The target was UPF0342 protein EDD71_105161 from Clostridiaceae, or possibly one domain of it. Its modelled site was a mostly helical surface with a mix of hydrophobic, polar and charged side chains.

Target sequence: MSVYDKAHELARALKVAPEVVEYKRALDKIKANEKNKKMVDDFRNKQIEMYKLKMEGKEPSKEQMDAINNLMGIISLNSDIREFLGAEMRFSRLWEDIMKILGDAVDIDLDFGQNK

The binder was a 125-residue nanobody (VHH), which started as: QVQLQESGGGLVQPGGSLRLSCAASGFTFSDYAMGWFRQAPGKEREFVAASIAEIGLINYADSVKGRFTISTDNAKNTVYLQMNSLNSGDTAVYYCAAGHPRGLYILLAEFYDYWGQGTQVTVSS

Every structure and outcome here was predicted by computer, and none was measured. Numbering is sequential along each chain and follows no antibody scheme. Each step mutated the baseline, meaning the best design so far.

The first step, R102S+Y112F in CDR3, came out behind the starting nanobody in the prediction. Neither could be placed reliably on the target, so no contacts explained the difference.

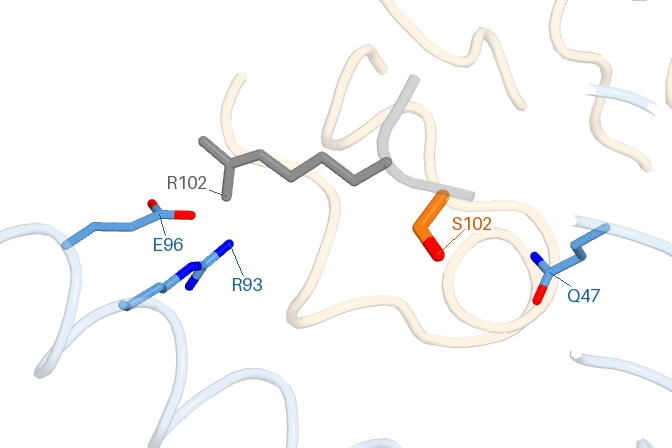
R102S with target Gln47, Arg93 and Glu96, showing the old side chain in gray, the new in orange and target residues in blue. These views use one predicted model apiece and draw its polar contacts as dashes; the description keeps to bonds found in a majority of the models.

L57H+E110N, in CDR2 and CDR3 respectively, was expected to hurt. It removed a hydrophobic side chain and a negative charge, but with the placement still uncertain, neither loss could be tied to the interface.

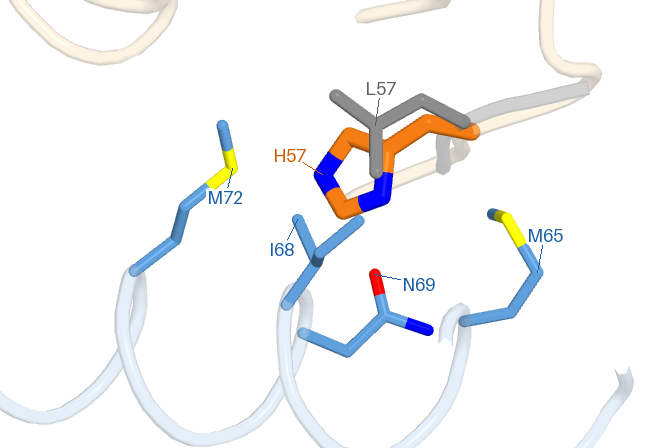
L57H with target Met65, Ile68, Asn69 and Met72.

G103Q+L104V in CDR3 finished about level in the prediction and was not kept. It did yield a defined pose, with binder Gln103 against target Met89 and binder Val104 against target Phe43 and Gln47. Those contacts brought no clear advantage.

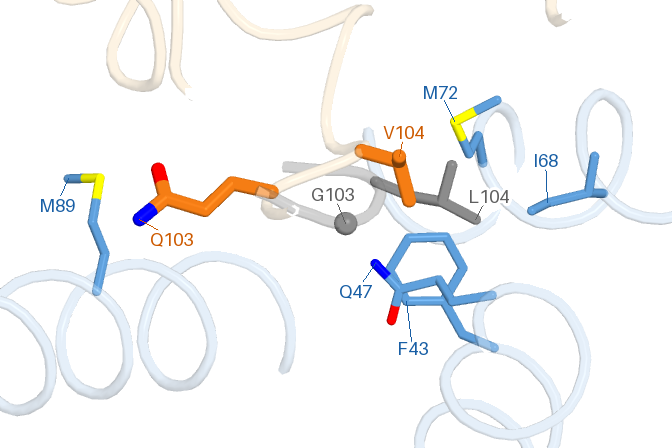
G103Q+L104V with target Phe43, Gln47, Ile68, Met72 and Met89.

With G56A+N59E in CDR2, the design fell behind in the prediction. Alanine restricts the backbone more than glycine, and glutamate adds charge, but there was no dependable pose in which to judge either effect.

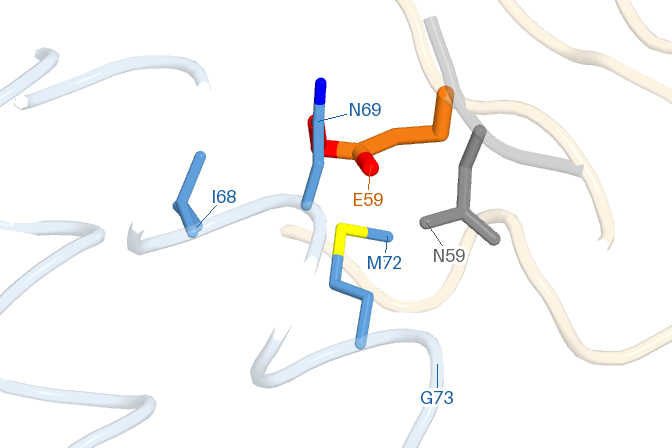
N59E with target Ile68, Asn69, Met72 and Gly73.

N59M+L104Y put larger side chains into CDR2 and CDR3 and was expected to hurt. The nanobody's position on the target remained unresolved, leaving the cause open.

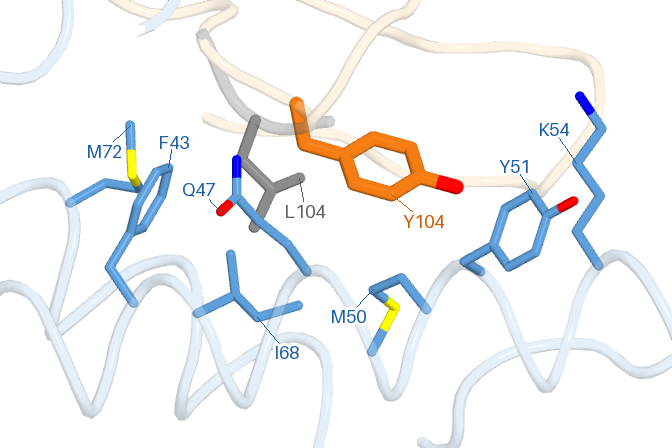
L104Y with target residues including Phe43, Gln47, Met50 and Tyr51.

Next came L107P+L108D in CDR3, which the prediction put behind the baseline. No trustworthy contacts emerged, and the proline's effect could not be separated from the aspartate's.

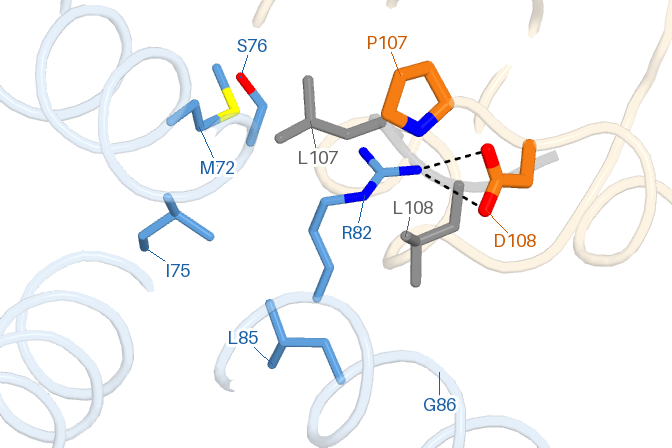
L107P+L108D with target residues including Met72, Ser76, Arg82 and Leu85.

L104I+L107I, also in CDR3, came out ahead in the prediction and replaced the starting sequence as the baseline. The nanobody now had a defined pose, with its Ile104 against target Gln47, Met50 and Ile68, and its Ile107 against target Met72. Isoleucine is as large as leucine and similarly hydrophobic, but branches closer to the backbone. The gain therefore probably reflected shape or loop conformation, though neither mutation was tested alone.

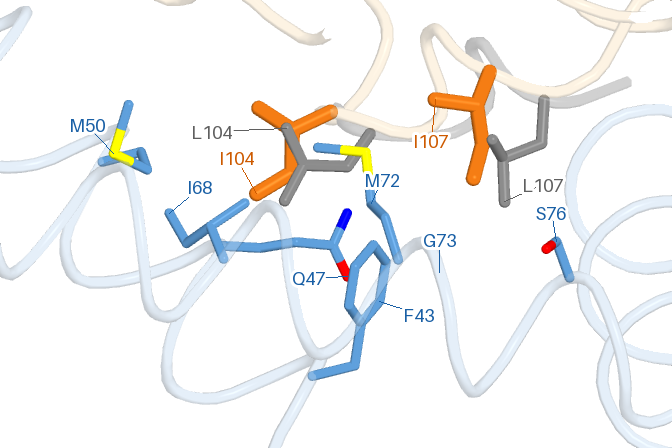
L104I+L107I with target residues including Gln47, Met50, Ile68 and Met72.

I58T+H100R+I106T, one mutation in CDR2 and two in CDR3, was expected to help, and all three were carried forward. The mutated positions explained little. Binder Thr58 kept the backbone hydrogen bond to target Asn69, position 100 had no consistent contact before or after, and Thr106 only grazed target Met72, where isoleucine had packed.

More changed elsewhere. Binder Asn59 gained packing with target Met72, binder Tyr105 with target Met89, and binder Ile104 formed a backbone hydrogen bond to target Gln47. Meanwhile, binder Ile55 and Phe111 left target Met50 and Leu85 respectively, and binder Glu110 lost its salt bridge to target Arg82. The benefit may have come from this wider rearrangement.

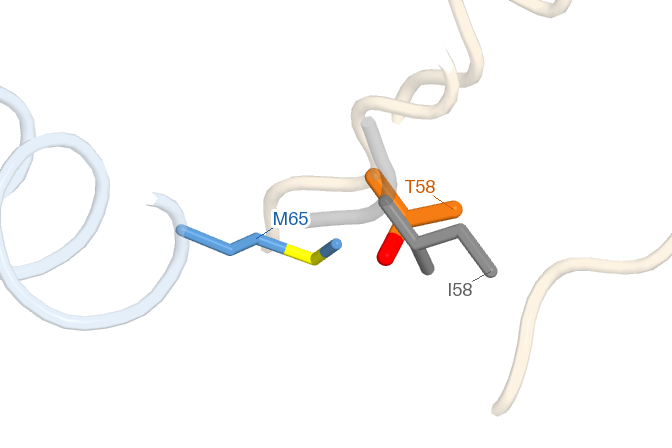
I58T with target Met65.

N59V+G103L+T106F made CDR2 and CDR3 more hydrophobic and came out behind in the prediction. Locally, packing increased: binder Val59 reached target Asn69 as well as Met72, while binder Leu103 firmed up faint contacts with target Gln47 and Tyr51, as binder Phe106 did with Met72. Binder Ile55, Leu57 and Tyr105 also gained contacts. However, binder Ile104 lost both its backbone hydrogen bond to target Gln47 and its packing with Met50. Extra bulk on either side of Ile104 may have unseated it, costing more than the added packing returned.

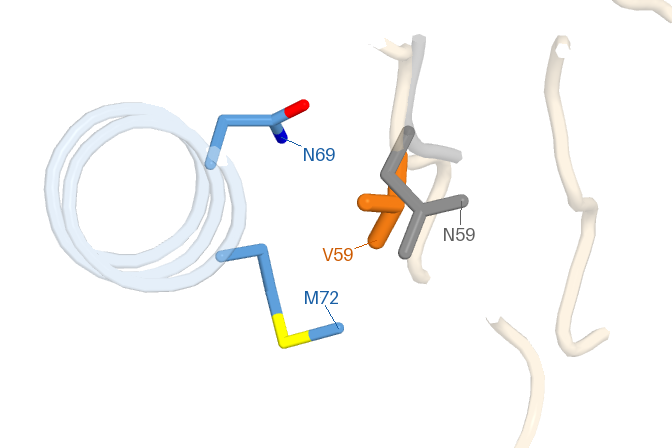
N59V with target Asn69 and Met72.

The single CDR3 mutation R102H moved ahead in the prediction and became the baseline. Binder Arg102 had formed a salt bridge with target Glu96, but also lay against the positively charged target Arg93. His102 rested against target Ser92 and Glu96 and hydrogen-bonded to the latter. Being shorter and mostly neutral, histidine plausibly relieved the repulsion while preserving a polar contact. A salt bridge has to be weighed together with the charges around it.

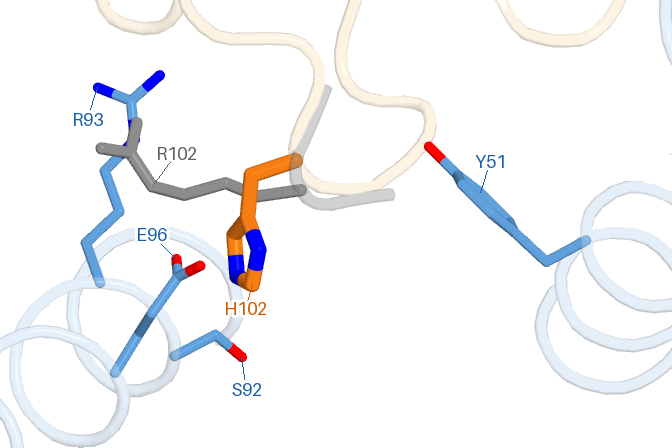
R102H with target Tyr51, Ser92, Arg93 and Glu96.

L57G+E110T, spanning CDR2 and CDR3, was expected to hurt badly. In the baseline, binder Leu57 lay against target Met65, and binder Glu110 packed against target Met89 and Arg90, forming a salt bridge with the arginine. With the leucine side chain and the negative charge both gone, the nanobody no longer docked reliably. Either loss, or both, could have been responsible.

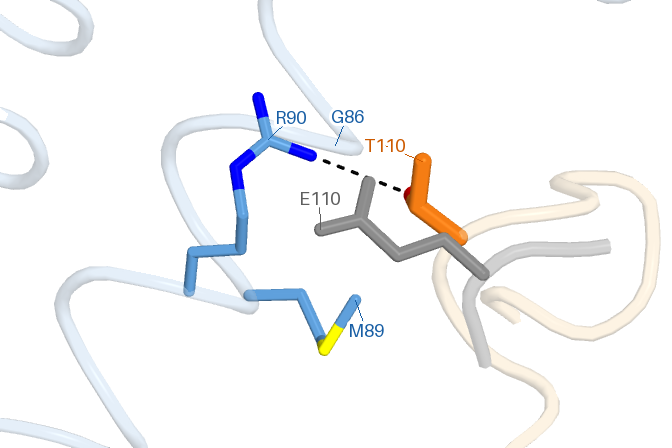
E110T with target Gly86, Met89 and Arg90.

For N59I+L108D, in CDR2 and CDR3, the prediction put the variant ahead, and both mutations were kept. Binder position 59 traded a hydrogen bond to target Asn69 for packing against it, while still touching Met72. Binder Leu108 had packed against target Arg82 and Leu85, whereas Asp108 merely brushed Arg82, so there was no salt bridge to credit.

Elsewhere, binder Ile55 and Leu57 gained contact with target Met50, and Leu57 with target Ile68 too. Binder Ile104 let go of target Ile68 and Met72, and binder Tyr105 lost a hydrogen bond to target Glu88. Closer CDR2 packing may have outweighed those CDR3 losses. L108D had also appeared in a losing pair earlier, which showed how little a paired result says about either member.

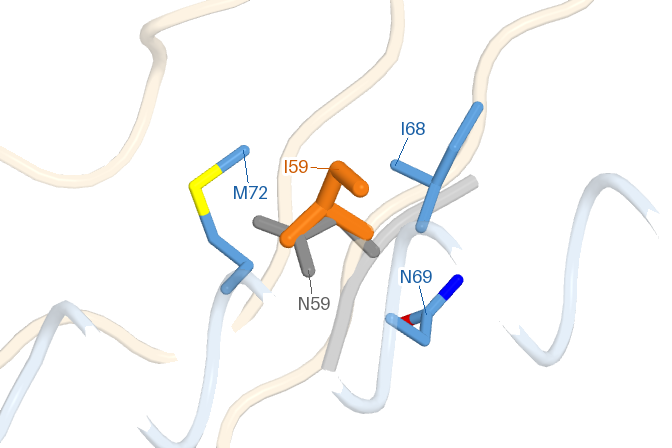
N59I with target Ile68, Asn69 and Met72.

Y105G in CDR3 came out far behind in the prediction. The binder's tyrosine had lain against target Phe43 and Leu85, while glycine made only glancing contact with target Met89. Binder Ile104 picked up target Met72, Ile75 and Leu85, but binder Ile55 lost target Met50 and Tyr51, and binder Leu57 lost Met50 too. Removing the ring apparently left a gap that repacking could not make up for.

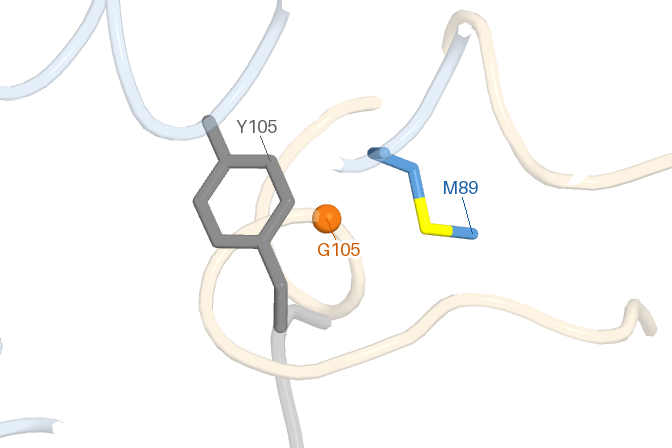
Y105G with target Met89, the old binder laid onto the new pose.

Y105L, at the same position, was expected to hurt severely. In place of tyrosine's contacts with target Phe43 and Leu85, there was no convincing placement at all. Together with the glycine result, this suggested that hydrophobicity alone was insufficient, and that the patch needed tyrosine's reach, flat ring or hydroxyl.

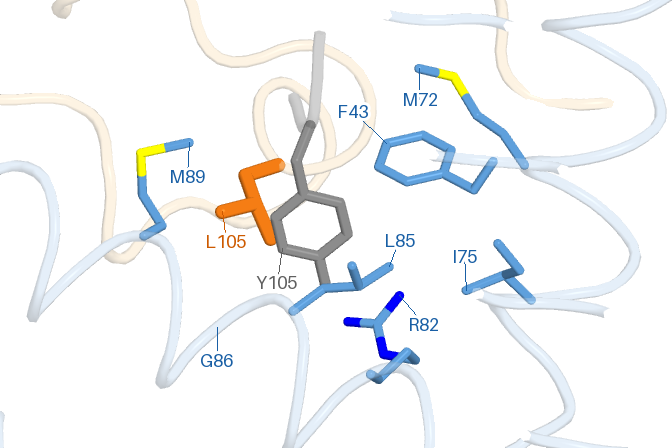
Y105L with target residues including Phe43, Leu85 and Met89.

I59P+D113T, in CDR2 and CDR3, landed far behind the baseline in the prediction. Binder Pro59 kept isoleucine's contact with target Met72 but not Asn69, and binder Thr113 lost aspartate's salt bridge to target Arg93 with nothing lasting in its place. The pose shifted, separating binder Leu57 from target Met50 and breaking the backbone hydrogen bonds from binder Thr58 and Gly103 to target Asn69 and Tyr51 respectively. Proline may have distorted CDR2, but the lost charge could have mattered just as much.

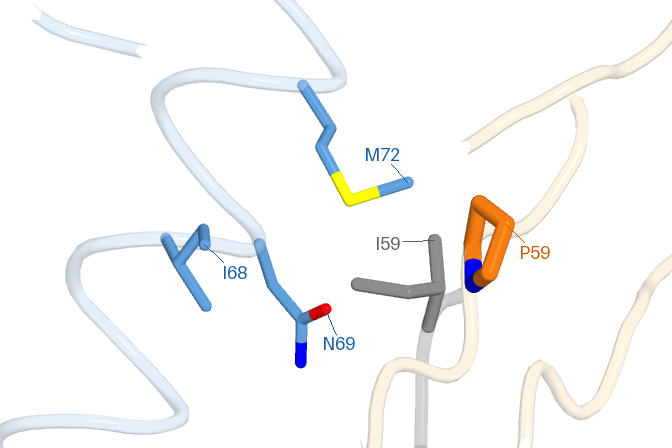
I59P with target Ile68, Asn69 and Met72.

The best design overall carried I58T+N59I+H100R+R102H+L104I+I106T+L107I+L108D. It came out far ahead of the start in the prediction, with a confidently modelled interface.

Final sequence: QVQLQESGGGLVQPGGSLRLSCAASGFTFSDYAMGWFRQAPGKEREFVAASIAEIGLTIYADSVKGRFTISTDNAKNTVYLQMNSLNSGDTAVYYCAAGRPHGIYTIDAEFYDYWGQGTQVTVSS

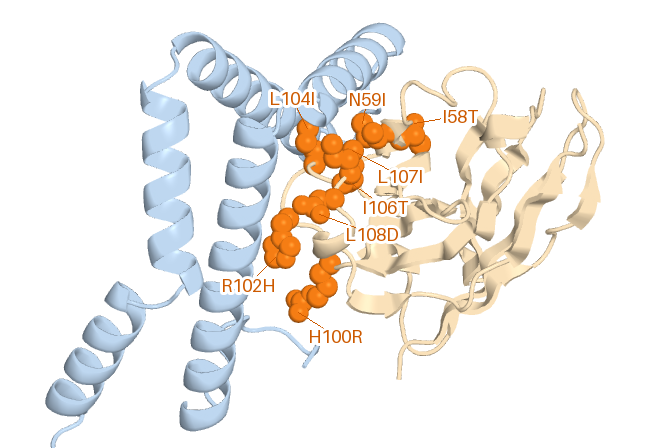
The whole final complex, with the target in pale blue, the binder in pale orange and side chains that differ from the start as orange spheres.

Against this target, the predictions favored a closely fitted hydrophobic core. In CDR3, that meant Ile104 on target Phe43, Gln47 and Met50, Ile107 on target Met72 and Ser76, and, most clearly, Tyr105 on target Phe43 and Leu85. In CDR2, the aliphatic Ile55, Leu57 and Ile59 covered target Met50, Tyr51, Met65, Ile68 and Met72. Backbone hydrogen bonds tied binder Thr58 and Tyr60 to target Asn69, and binder Gly103 and Ile104 to target Tyr51 and Gln47.

Around that core, the favored design paired its acidic Glu54, Glu110 and Asp113 with target Lys54, Arg90 and Arg93, though none was tested alone. It also had histidine at 102, finally resting against target Met89 and Arg93. The predictions argued against arginine there and against glycine or leucine at 105. Less certainly, since these came in combinations, they disfavored bulk at 103 and 106, glycine at 57, proline at 59 or 107, and losing the acid at 110 or 113.